Engineer: The target is the universal stress protein UspA-like protein from Halobacteria.

Target sequence: MYQGILVPTDGSELMDEVIERAVDLAGKYDASVHALYVANMGTIGTLDVDDRERIESRLEARGERAVEAVNDAAEGAGLETTTATRRGTPHQRITEYVEDHDDVDLVVMGTHGRTGLSHVLLGSVAENVLRHTTVPVLLVRVTE

Starting minibinder: MKKFKLNFDSLLGKGGEGEFVAFIDDEDKNRLVFIFRLSENRYVILVIDKESGEVIPYAVLVLPDAILVQKIEIPKEELEEIIKEVLEAIQ

This is the structural model for those sequences.
């Protein structure tokens, strides 16, 4: 059914629920798991050189931990995994990743917990991904 | 009860007759969301940009603590008629 599942991660604690759901689903289909961290470098260019380098190092370390969390969960379930980091606008990098990897046929993302029919209110990243891909997106409800 | 013909194909299933069940004014993103039910757990939503009037339809499958969403294609003329009928019905 699914061959490859992309899990874009921001490294936040809210990703635990998303990762668990993605790995469970991937295990059911023996799908590979792709972990992607996108570093959004928006305002970093206004800082002096020393501050930029320190922030870039922290973003790199955060990205490494974020994709490792997904990778560790998938490996613990006996699944093939791939990790990647990118810089830029999250929805653009996610869309590009899907276009570049033919085996990716599902994207799994988190969405803030909402009840009832308002759960279908799409976040800006998810909606932009959906608009620019043919691949479905699974939006996993996360609690704050 | 008013039924709407929602003509599309998707990985989440085919279209069919849907019942309008809700309207959401999402002021934060300046958009309207019309929600149609096809079956117990299958929906179509129309996301309407209030400024441009652009309408993007999505198929939705409701799962435990998640939704599966995919952009679908519905002919523009059919979307416009659906929106017109919904707006008339809620006024």
């Amino acid at each position: 059914m699914y061959q490859g599942i992309l899990v874009p991660t921001d490294g936040s604690e809210l990703m635990d629920e998303v990762i668990e759901r993605a790995v469970d689903l991937a295990g059911k289909y023996d799908a590979s798991v792709h972990a992607l961290y996108v570093a959004n470098m928006g305002t970093i260019g206004t800082l002096d050189v020393d501050d930029r380098e320190r922030i870039e190092s922290r973003l790199e370390a955060r990205g490494e931990r974020a994709v490792e969390a997904v990778n560790d969960a998938a490996e613990g379930a006996g699944l093939e995994t791939t990790t990647a980091t990118r810089r830029g606008t999250p929805h653009q990098r996610i869309t590009e990743y899907v276009e570049d990897h033919d085996d990716v046929d599902l994207v799994v993302m988190g969405t803030h917990g909402r009840t009832g029919l308002s759960h279908v209110l799409l976040g800006s990243v998810a909606e932009n991904v959906l608009r620019h891909t043919t691949v479905p997106v699974l939006l996993v409800r996360v609690t704050e | 009860m008013k039924k709407f013909k929602l003509n599309f194909d998707s990985l989440l299933g085919k279209g069919g007759e849907g019942e309008f069940v809700a309207f959401i004014d999402d002021e934060d993103k300046n958009r309207l969301v019309f929600i149609f039910r096809l079956s117990e757990n299958r929906y179509v939503i129309l996301v309407i940009d209030k400024e441009s009037g652009e309408v993007i339809p999505y198929a939705v499958l409701v799962l435990p603590d998640a939704i599966l969403v995919q952009k679908i294609e519905i002919p523009k003329e059919e979307l416009e008629e659906i929106i017109k009928e919904v707006l008339e019905a809620i006024q």

Analyst: All structures and binding effects here are computed predictions, not measurements.

Engineer: How do the binder substitutions L12V, I35Y, L68I and V69L affect the thermodynamic favourability of binding?

Analyst: It is predicted to fall sharply. In the starting binder, Leu68 and Val69 lie on strand 6, which pairs with a target strand, and contact target Pro136, Leu138 and Leu130. Binder Ile35 meets target Leu117 and Val120, while Leu12 grazes target Pro136. The variant has no reliable bound structure, so the cause is unclear.

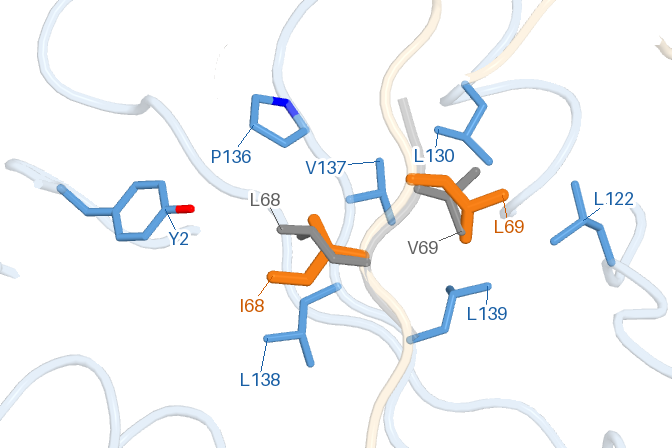
Binder V69L and L68I near target Leu130, Pro136 and Leu138, with old side chains gray, new ones orange and target residues blue. Throughout, dashed lines are the polar contacts of just the one model drawn; the discussion ignores those that don't recur across predictions.

Engineer: Do I35L, Y58R, L63I and V69F favour or disfavour binding?

Analyst: They strongly disfavour predicted binding, leaving no dependable pose. Binder Tyr58 and Val69 originally share target Leu130, so adding charge and bulk there may spoil a hydrophobic fit, though the other substitutions could contribute.

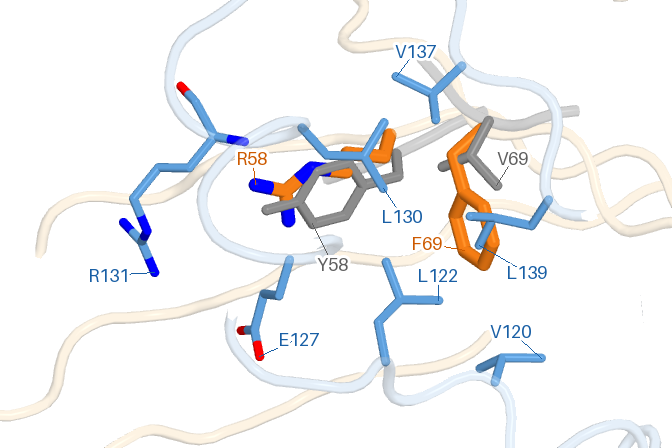
Binder V69F and Y58R near target Leu122, Leu130 and Val137.

Engineer: Can I order V33F, E54Q, Y58N and I67N without worrying about losing binding?

Analyst: No, expect a large drop. The variant cannot be placed with confidence. It gives up binder Glu54's salt bridge to target Arg131, enlarges a residue facing target Leu121, and puts polar asparagines where Tyr58 and Ile67 cover hydrophobic target surface. Any of these could matter.

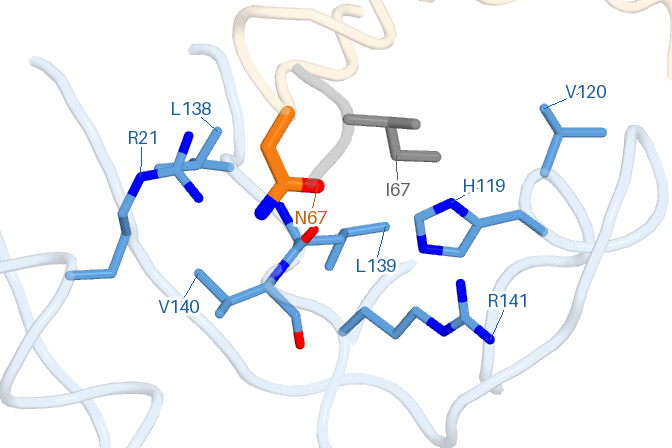
Binder I67N, laid onto the parent's pose, near target His119, Val120 and Leu139.

Engineer: Quick sanity check on K5D, R31N, I45V and V69L: gain, loss, or wash?

Analyst: A predicted loss. Binder Arg31 forms a salt bridge with target Glu127 and hydrogen-bonds to the target's Leu122 backbone; the shorter, neutral asparagine does neither. Binder Val45 loses target Val120, and position 5 has no lasting contact. Binder Leu69 adds packing against target Val120 and Leu139, apparently without compensating.

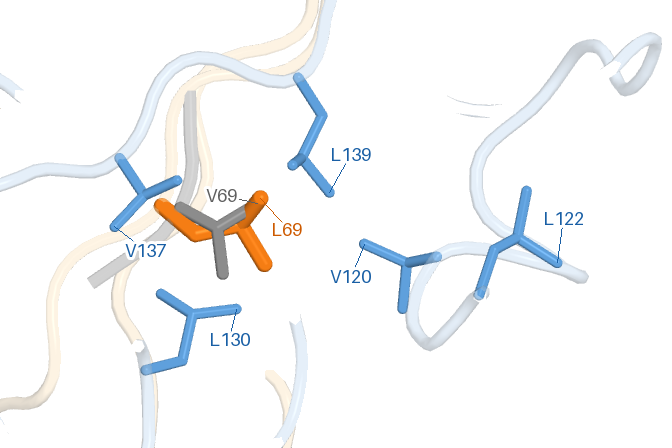
Binder V69L near target Val120, Leu130 and Leu139.

Engineer: What consequence does A22L have for binding?

Analyst: Predicted binding becomes stronger, and this variant becomes the parent sequence. On binder strand 2, alanine scarcely reaches Leu117 on a target helix. Leucine rests against it, as does binder Val21 now, plausibly burying more hydrophobic surface.

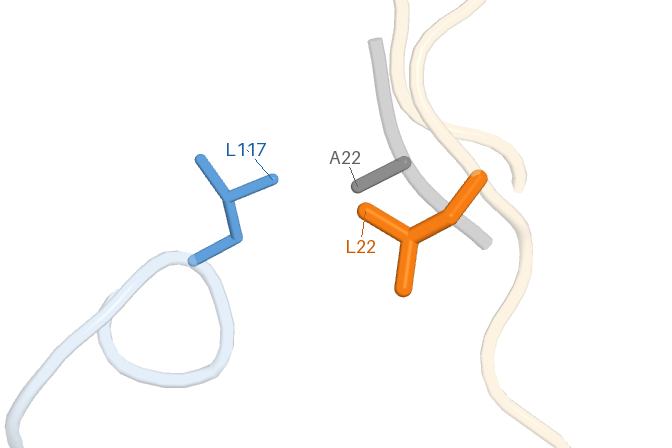
Binder A22L beside target Leu117.

Engineer: Is binding lower or higher after I35V, G53D, I56E and Y58F?

Analyst: Much lower, as modelled. Binder Glu56 gains a salt bridge to target Arg131, but Val35 loses target Val120, and Phe58 keeps target Leu130 while losing Leu122. Binder position 53 makes no stable contact. The new charge pair seems insufficient to offset the other changes.

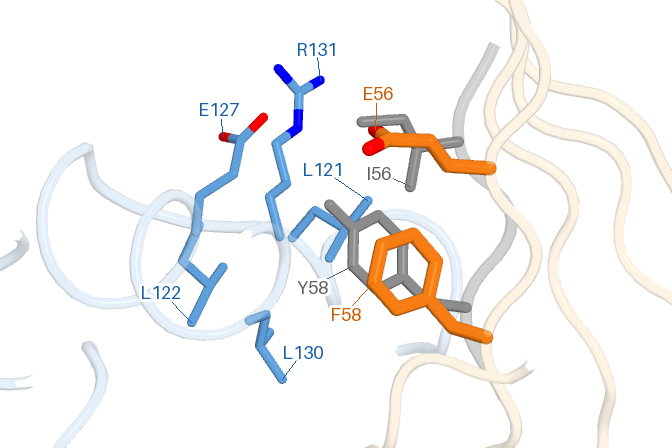
Binder Y58F and I56E near target Leu122, Leu130 and Arg131.

Engineer: How do R31E and D65S affect the favourability of binding?

Analyst: It drops steeply in the prediction, and no trustworthy complex emerges. Reversing binder Arg31's charge may turn attraction to target Glu127 into repulsion. Binder Asp65 bonds to target Arg141 through its backbone, which serine could also do, but D65S may still contribute.

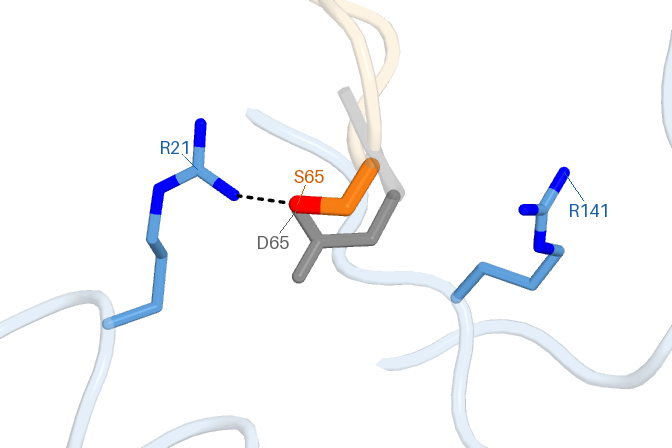
Binder D65S near target Arg21 and Arg141.

Engineer: Does I45L favour or disfavour binding?

Analyst: It disfavours predicted binding. Ile45, on binder strand 4, sits against target Val120 and Leu122; leucine meets Leu121 instead, and binder Arg31's hydrogen bond shifts there too. The two side chains are equal in size, so branching probably matters.

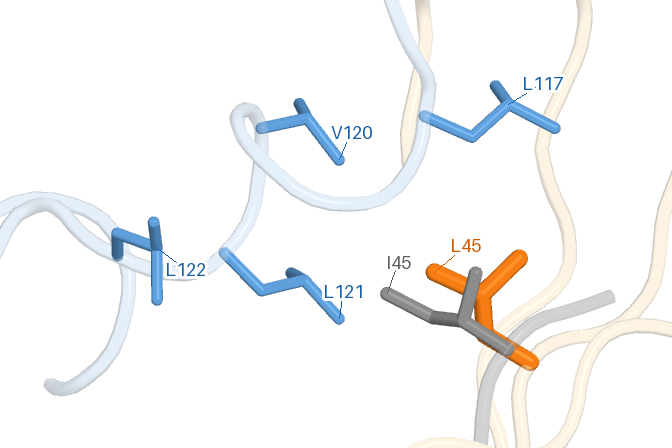
Binder I45L near target Val120, Leu121 and Leu122.

Engineer: Can I order E51D without losing binding?

Analyst: Yes, binding is expected to hold steady. This binder loop residue keeps its charge and has no persistent target contact in either form. The parent sequence retains Glu51.

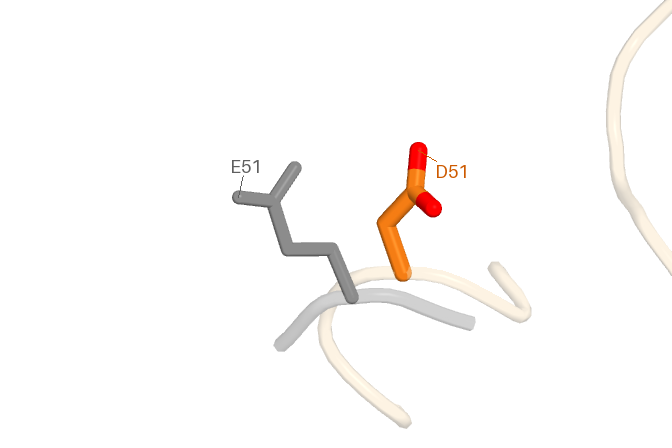
Binder E51D, with no target residue close enough to draw.

Engineer: K29D, I35V, I45V and I56E: gain, loss, or wash?

Analyst: A large predicted loss, without a credible pose to inspect. Shortening binder Ile35 and Ile45 may loosen packing around target Val120. Binder Lys29 lies against target Gly123 and Ser124, and Ile56 against target Arg131, so the new acids could also interfere.

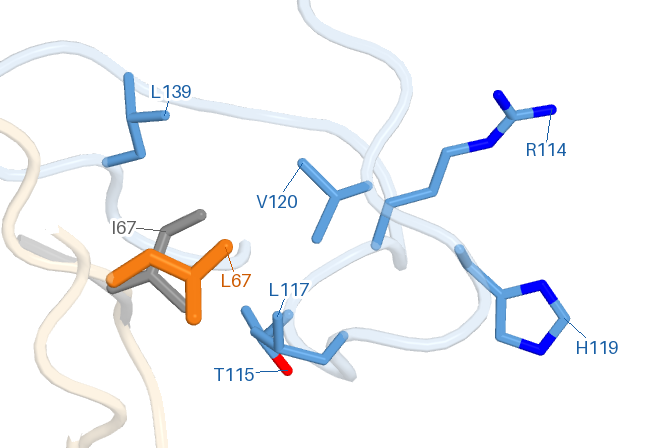
Binder I67L near target Thr115, Val120 and Leu139.

Engineer: That skips a variant: I67L comes between E51D and that combination. What consequence does it have?

Analyst: Modelled binding becomes weaker. Ile67, on binder strand 6, fits against target His119, Val120 and Leu139. Leucine keeps the backbone hydrogen bond to target Leu139, but its side chain meets Thr115 instead, suggesting that strand pairing needs a matching side-chain fit. The parent sequence therefore keeps Ile67, as it keeps Lys29, Ile35, Ile45 and Ile56.

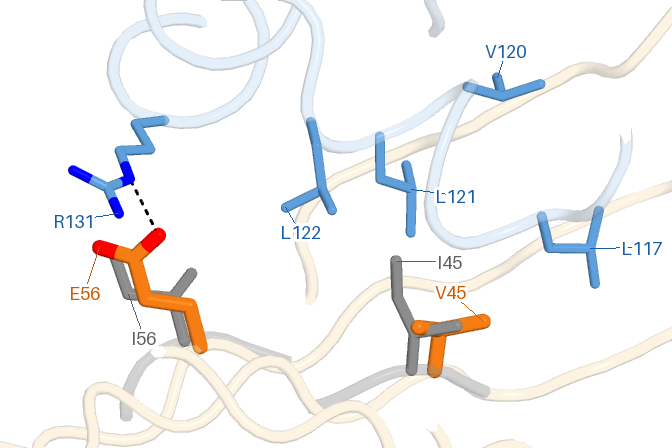
Binder I45V and I56E near target Val120, Leu122 and Arg131.

Engineer: Is binding lower or higher after L12F and D65T?

Analyst: Far lower, by prediction. Binder Phe12 loses leucine's faint touch on target Pro136, while Thr65 keeps the backbone bond to target Arg141 and adds a hydrogen bond to target Arg21. These loop contacts do not explain so large a drop.

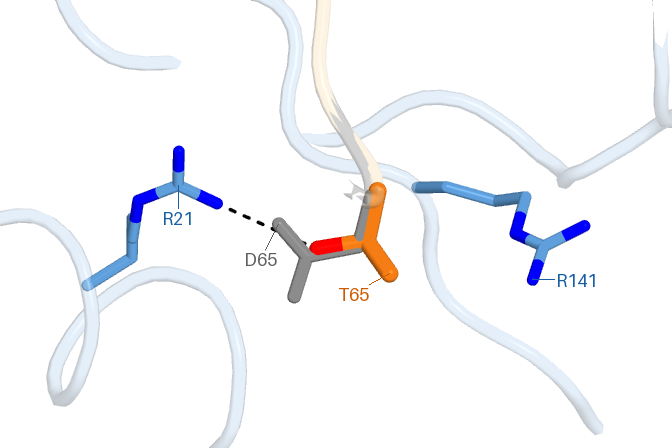
Binder D65T near target Arg21 and Arg141.

Engineer: How does Y43N affect the favourability of binding?

Analyst: It is predicted to go down. On binder strand 4, asparagine still contacts target Leu117, but binder Val21 no longer does, and Arg31 loses its bond to target Leu122. A small amide probably covers leucine less well than a ring.

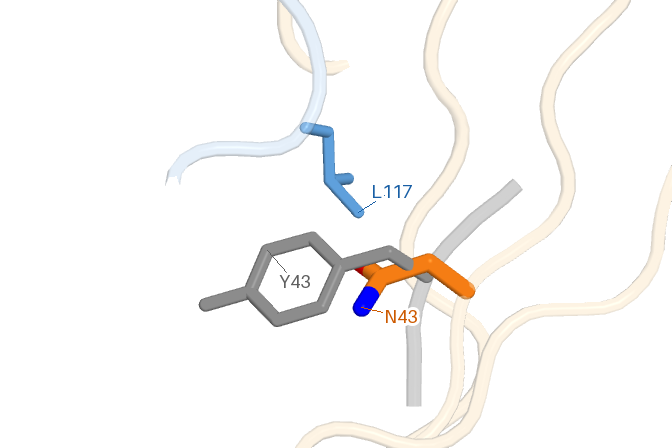
Binder Y43N beside target Leu117.

Engineer: Does I45A favour or disfavour binding?

Analyst: It heavily disfavours computed binding. Binder Ile45's packing against target Val120 and Leu122 gives way to a glancing contact with Leu121, and nearby contacts rearrange. Together with I45L, this suggests that the site needs both isoleucine's bulk and its shape.

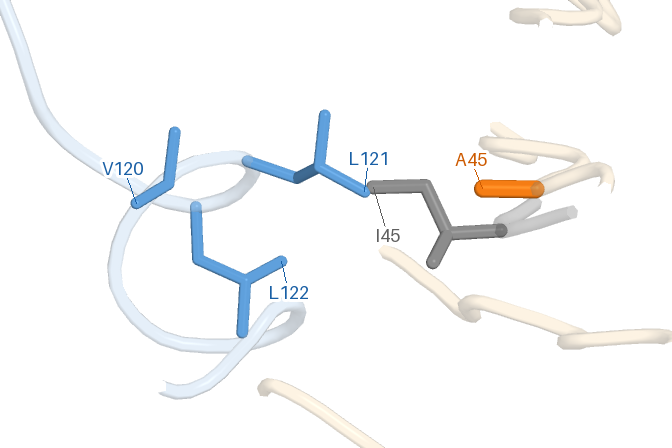
Binder I45A near target Val120, Leu121 and Leu122.

Engineer: Can I order L11E and L22E without losing binding?

Analyst: Yes, binding is predicted to improve, and both enter the parent sequence. Glu11, in a binder loop, still rests on target Pro136, whereas Glu22 lets go of target Leu117. The contacts do not account for the gain, but leucine at binder position 22 appears dispensable here.

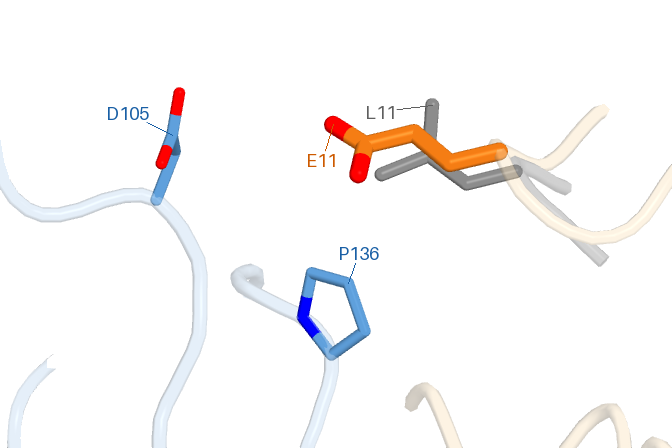
Binder L11E near target Asp105 and Pro136.

Engineer: Quick check on M1G, V33I, Y43H and Y58F: gain, loss, or wash?

Analyst: A predicted gain, making this the parent sequence. Binder His43 and Phe58 keep rings against target Leu117 and Leu130, respectively. Binder Ile33 loses target Leu121, and position 1 stays off the interface. Elsewhere, binder Leu12 settles against target Pro136 and Ile24 against target Ser118. That packing may help, but no single substitution can take the credit.

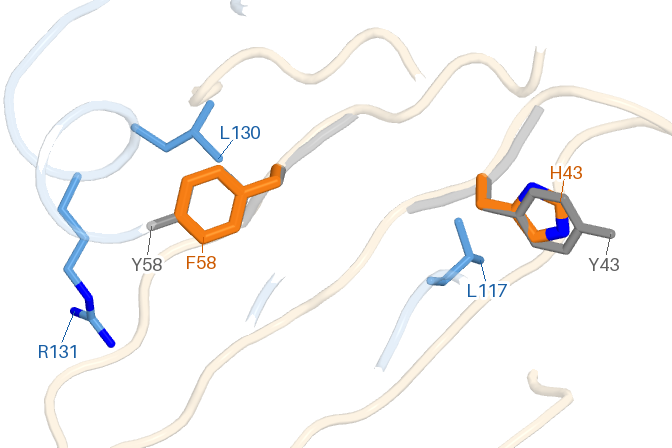
Binder Y58F and Y43H near target Leu117, Leu130 and Arg131.

Engineer: What consequence do K29R, V62I, A66R and I67L have?

Analyst: Predicted binding becomes much weaker. Binder Arg66 keeps alanine's contact with target Leu138 but brings positive charge close to target Arg21. Repulsion is plausible, although binder Asp65 gains a salt bridge there. Binder Arg29 still pairs with target Glu127 but loses the bond to Leu122. Binder positions 62 and 67 keep their contacts.

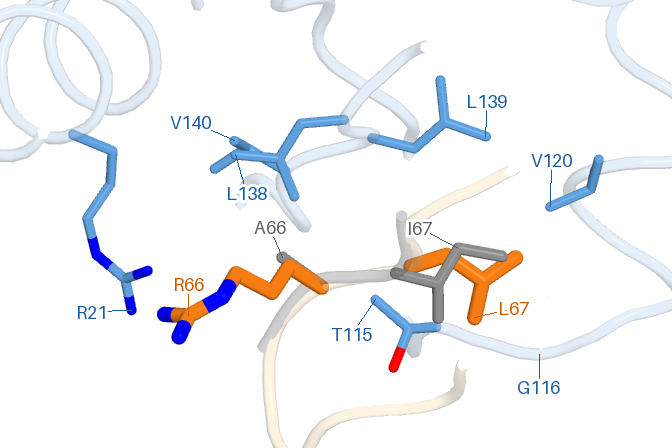
Binder I67L and A66R near target Arg21, Val120, Leu138 and Leu139.

Engineer: Is binding lower or higher after H43P, I45V, V47K and F58I?

Analyst: Lower, as computed. Binder Lys47 gains a salt bridge to target Glu127 and a hydrogen bond to the target's Val120 backbone. Binder Val45 meets that valine too, and Ile58 retains target Leu130. However, binder Pro43 abandons target Leu117, and proline may distort the strand, perhaps outweighing the additions.

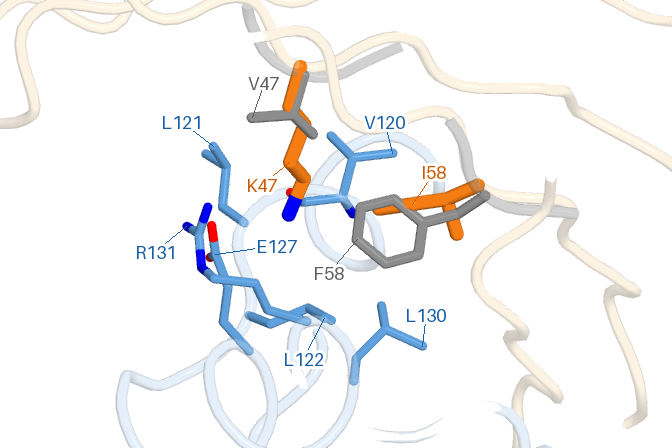
Binder V47K and F58I near target Val120, Glu127 and Leu130.

Engineer: How do K29R and V69S affect the favourability of binding?

Analyst: It is predicted to fall greatly. Both positions keep their contacts, though binder Pro64 loses its hydrogen bond to target Arg21. Polar serine may suit target Leu130 poorly, but its effect cannot be separated from that of K29R.

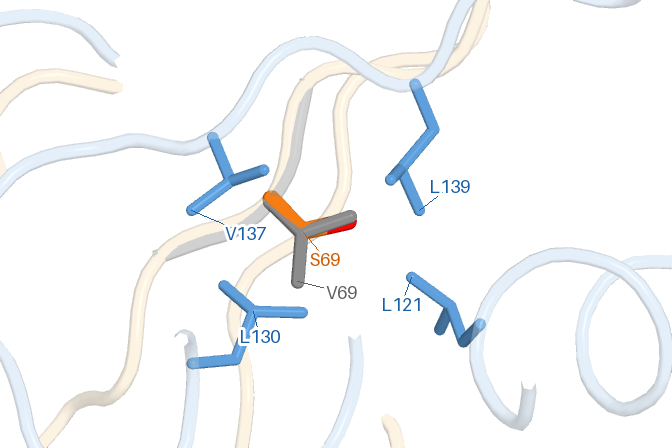
Binder V69S near target Leu130, Val137 and Leu139.

Engineer: Which design is best overall?

Analyst: The one carrying M1G, L11E, A22E, V33I, Y43H and Y58F. It has a confidently modelled interface and is predicted to bind far better than the start.

Final sequence: GKKFKLNFDSELGKGGEGEFVEFIDDEDKNRLIFIFRLSENRHVILVIDKESGEVIPFAVLVLPDAILVQKIEIPKEELEEIIKEVLEAIQ

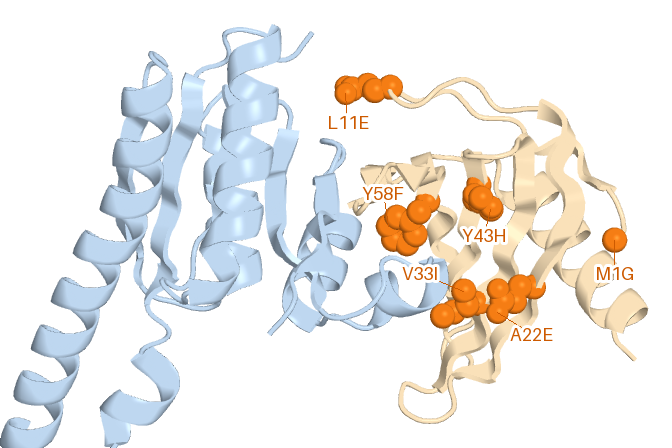
The final complex, with the target pale blue, the binder pale orange and side chains that differ from the start as orange spheres.

Engineer: What does this target want from a binder?

Analyst: The predictions favour backbone pairing from binder Asp65, Ile67 and Val69 to target Arg141, Leu139 and Val137. Along that binder stretch, they favour small Ala66, hydrophobic Leu68, and beta-branched hydrophobic residues at 67 and 69.

Against the target's helices, they favour isoleucine at binder position 45, a ring at 43 for target Leu117, and a ring at 58 for target Leu130. Binder Ile35 and Ile56 add packing, while Lys29 and Arg31 supply positive charge for target Glu127.

Single substitutions argue against shrinking or reshaping binder Ile45, reshaping Ile67, or placing asparagine at 43. Less certainly, because the evidence comes from combinations, the predictions disfavour removing binder Arg31's positive charge, replacing Ile35, Asp65 or Val69, and putting arginine beside target Arg21.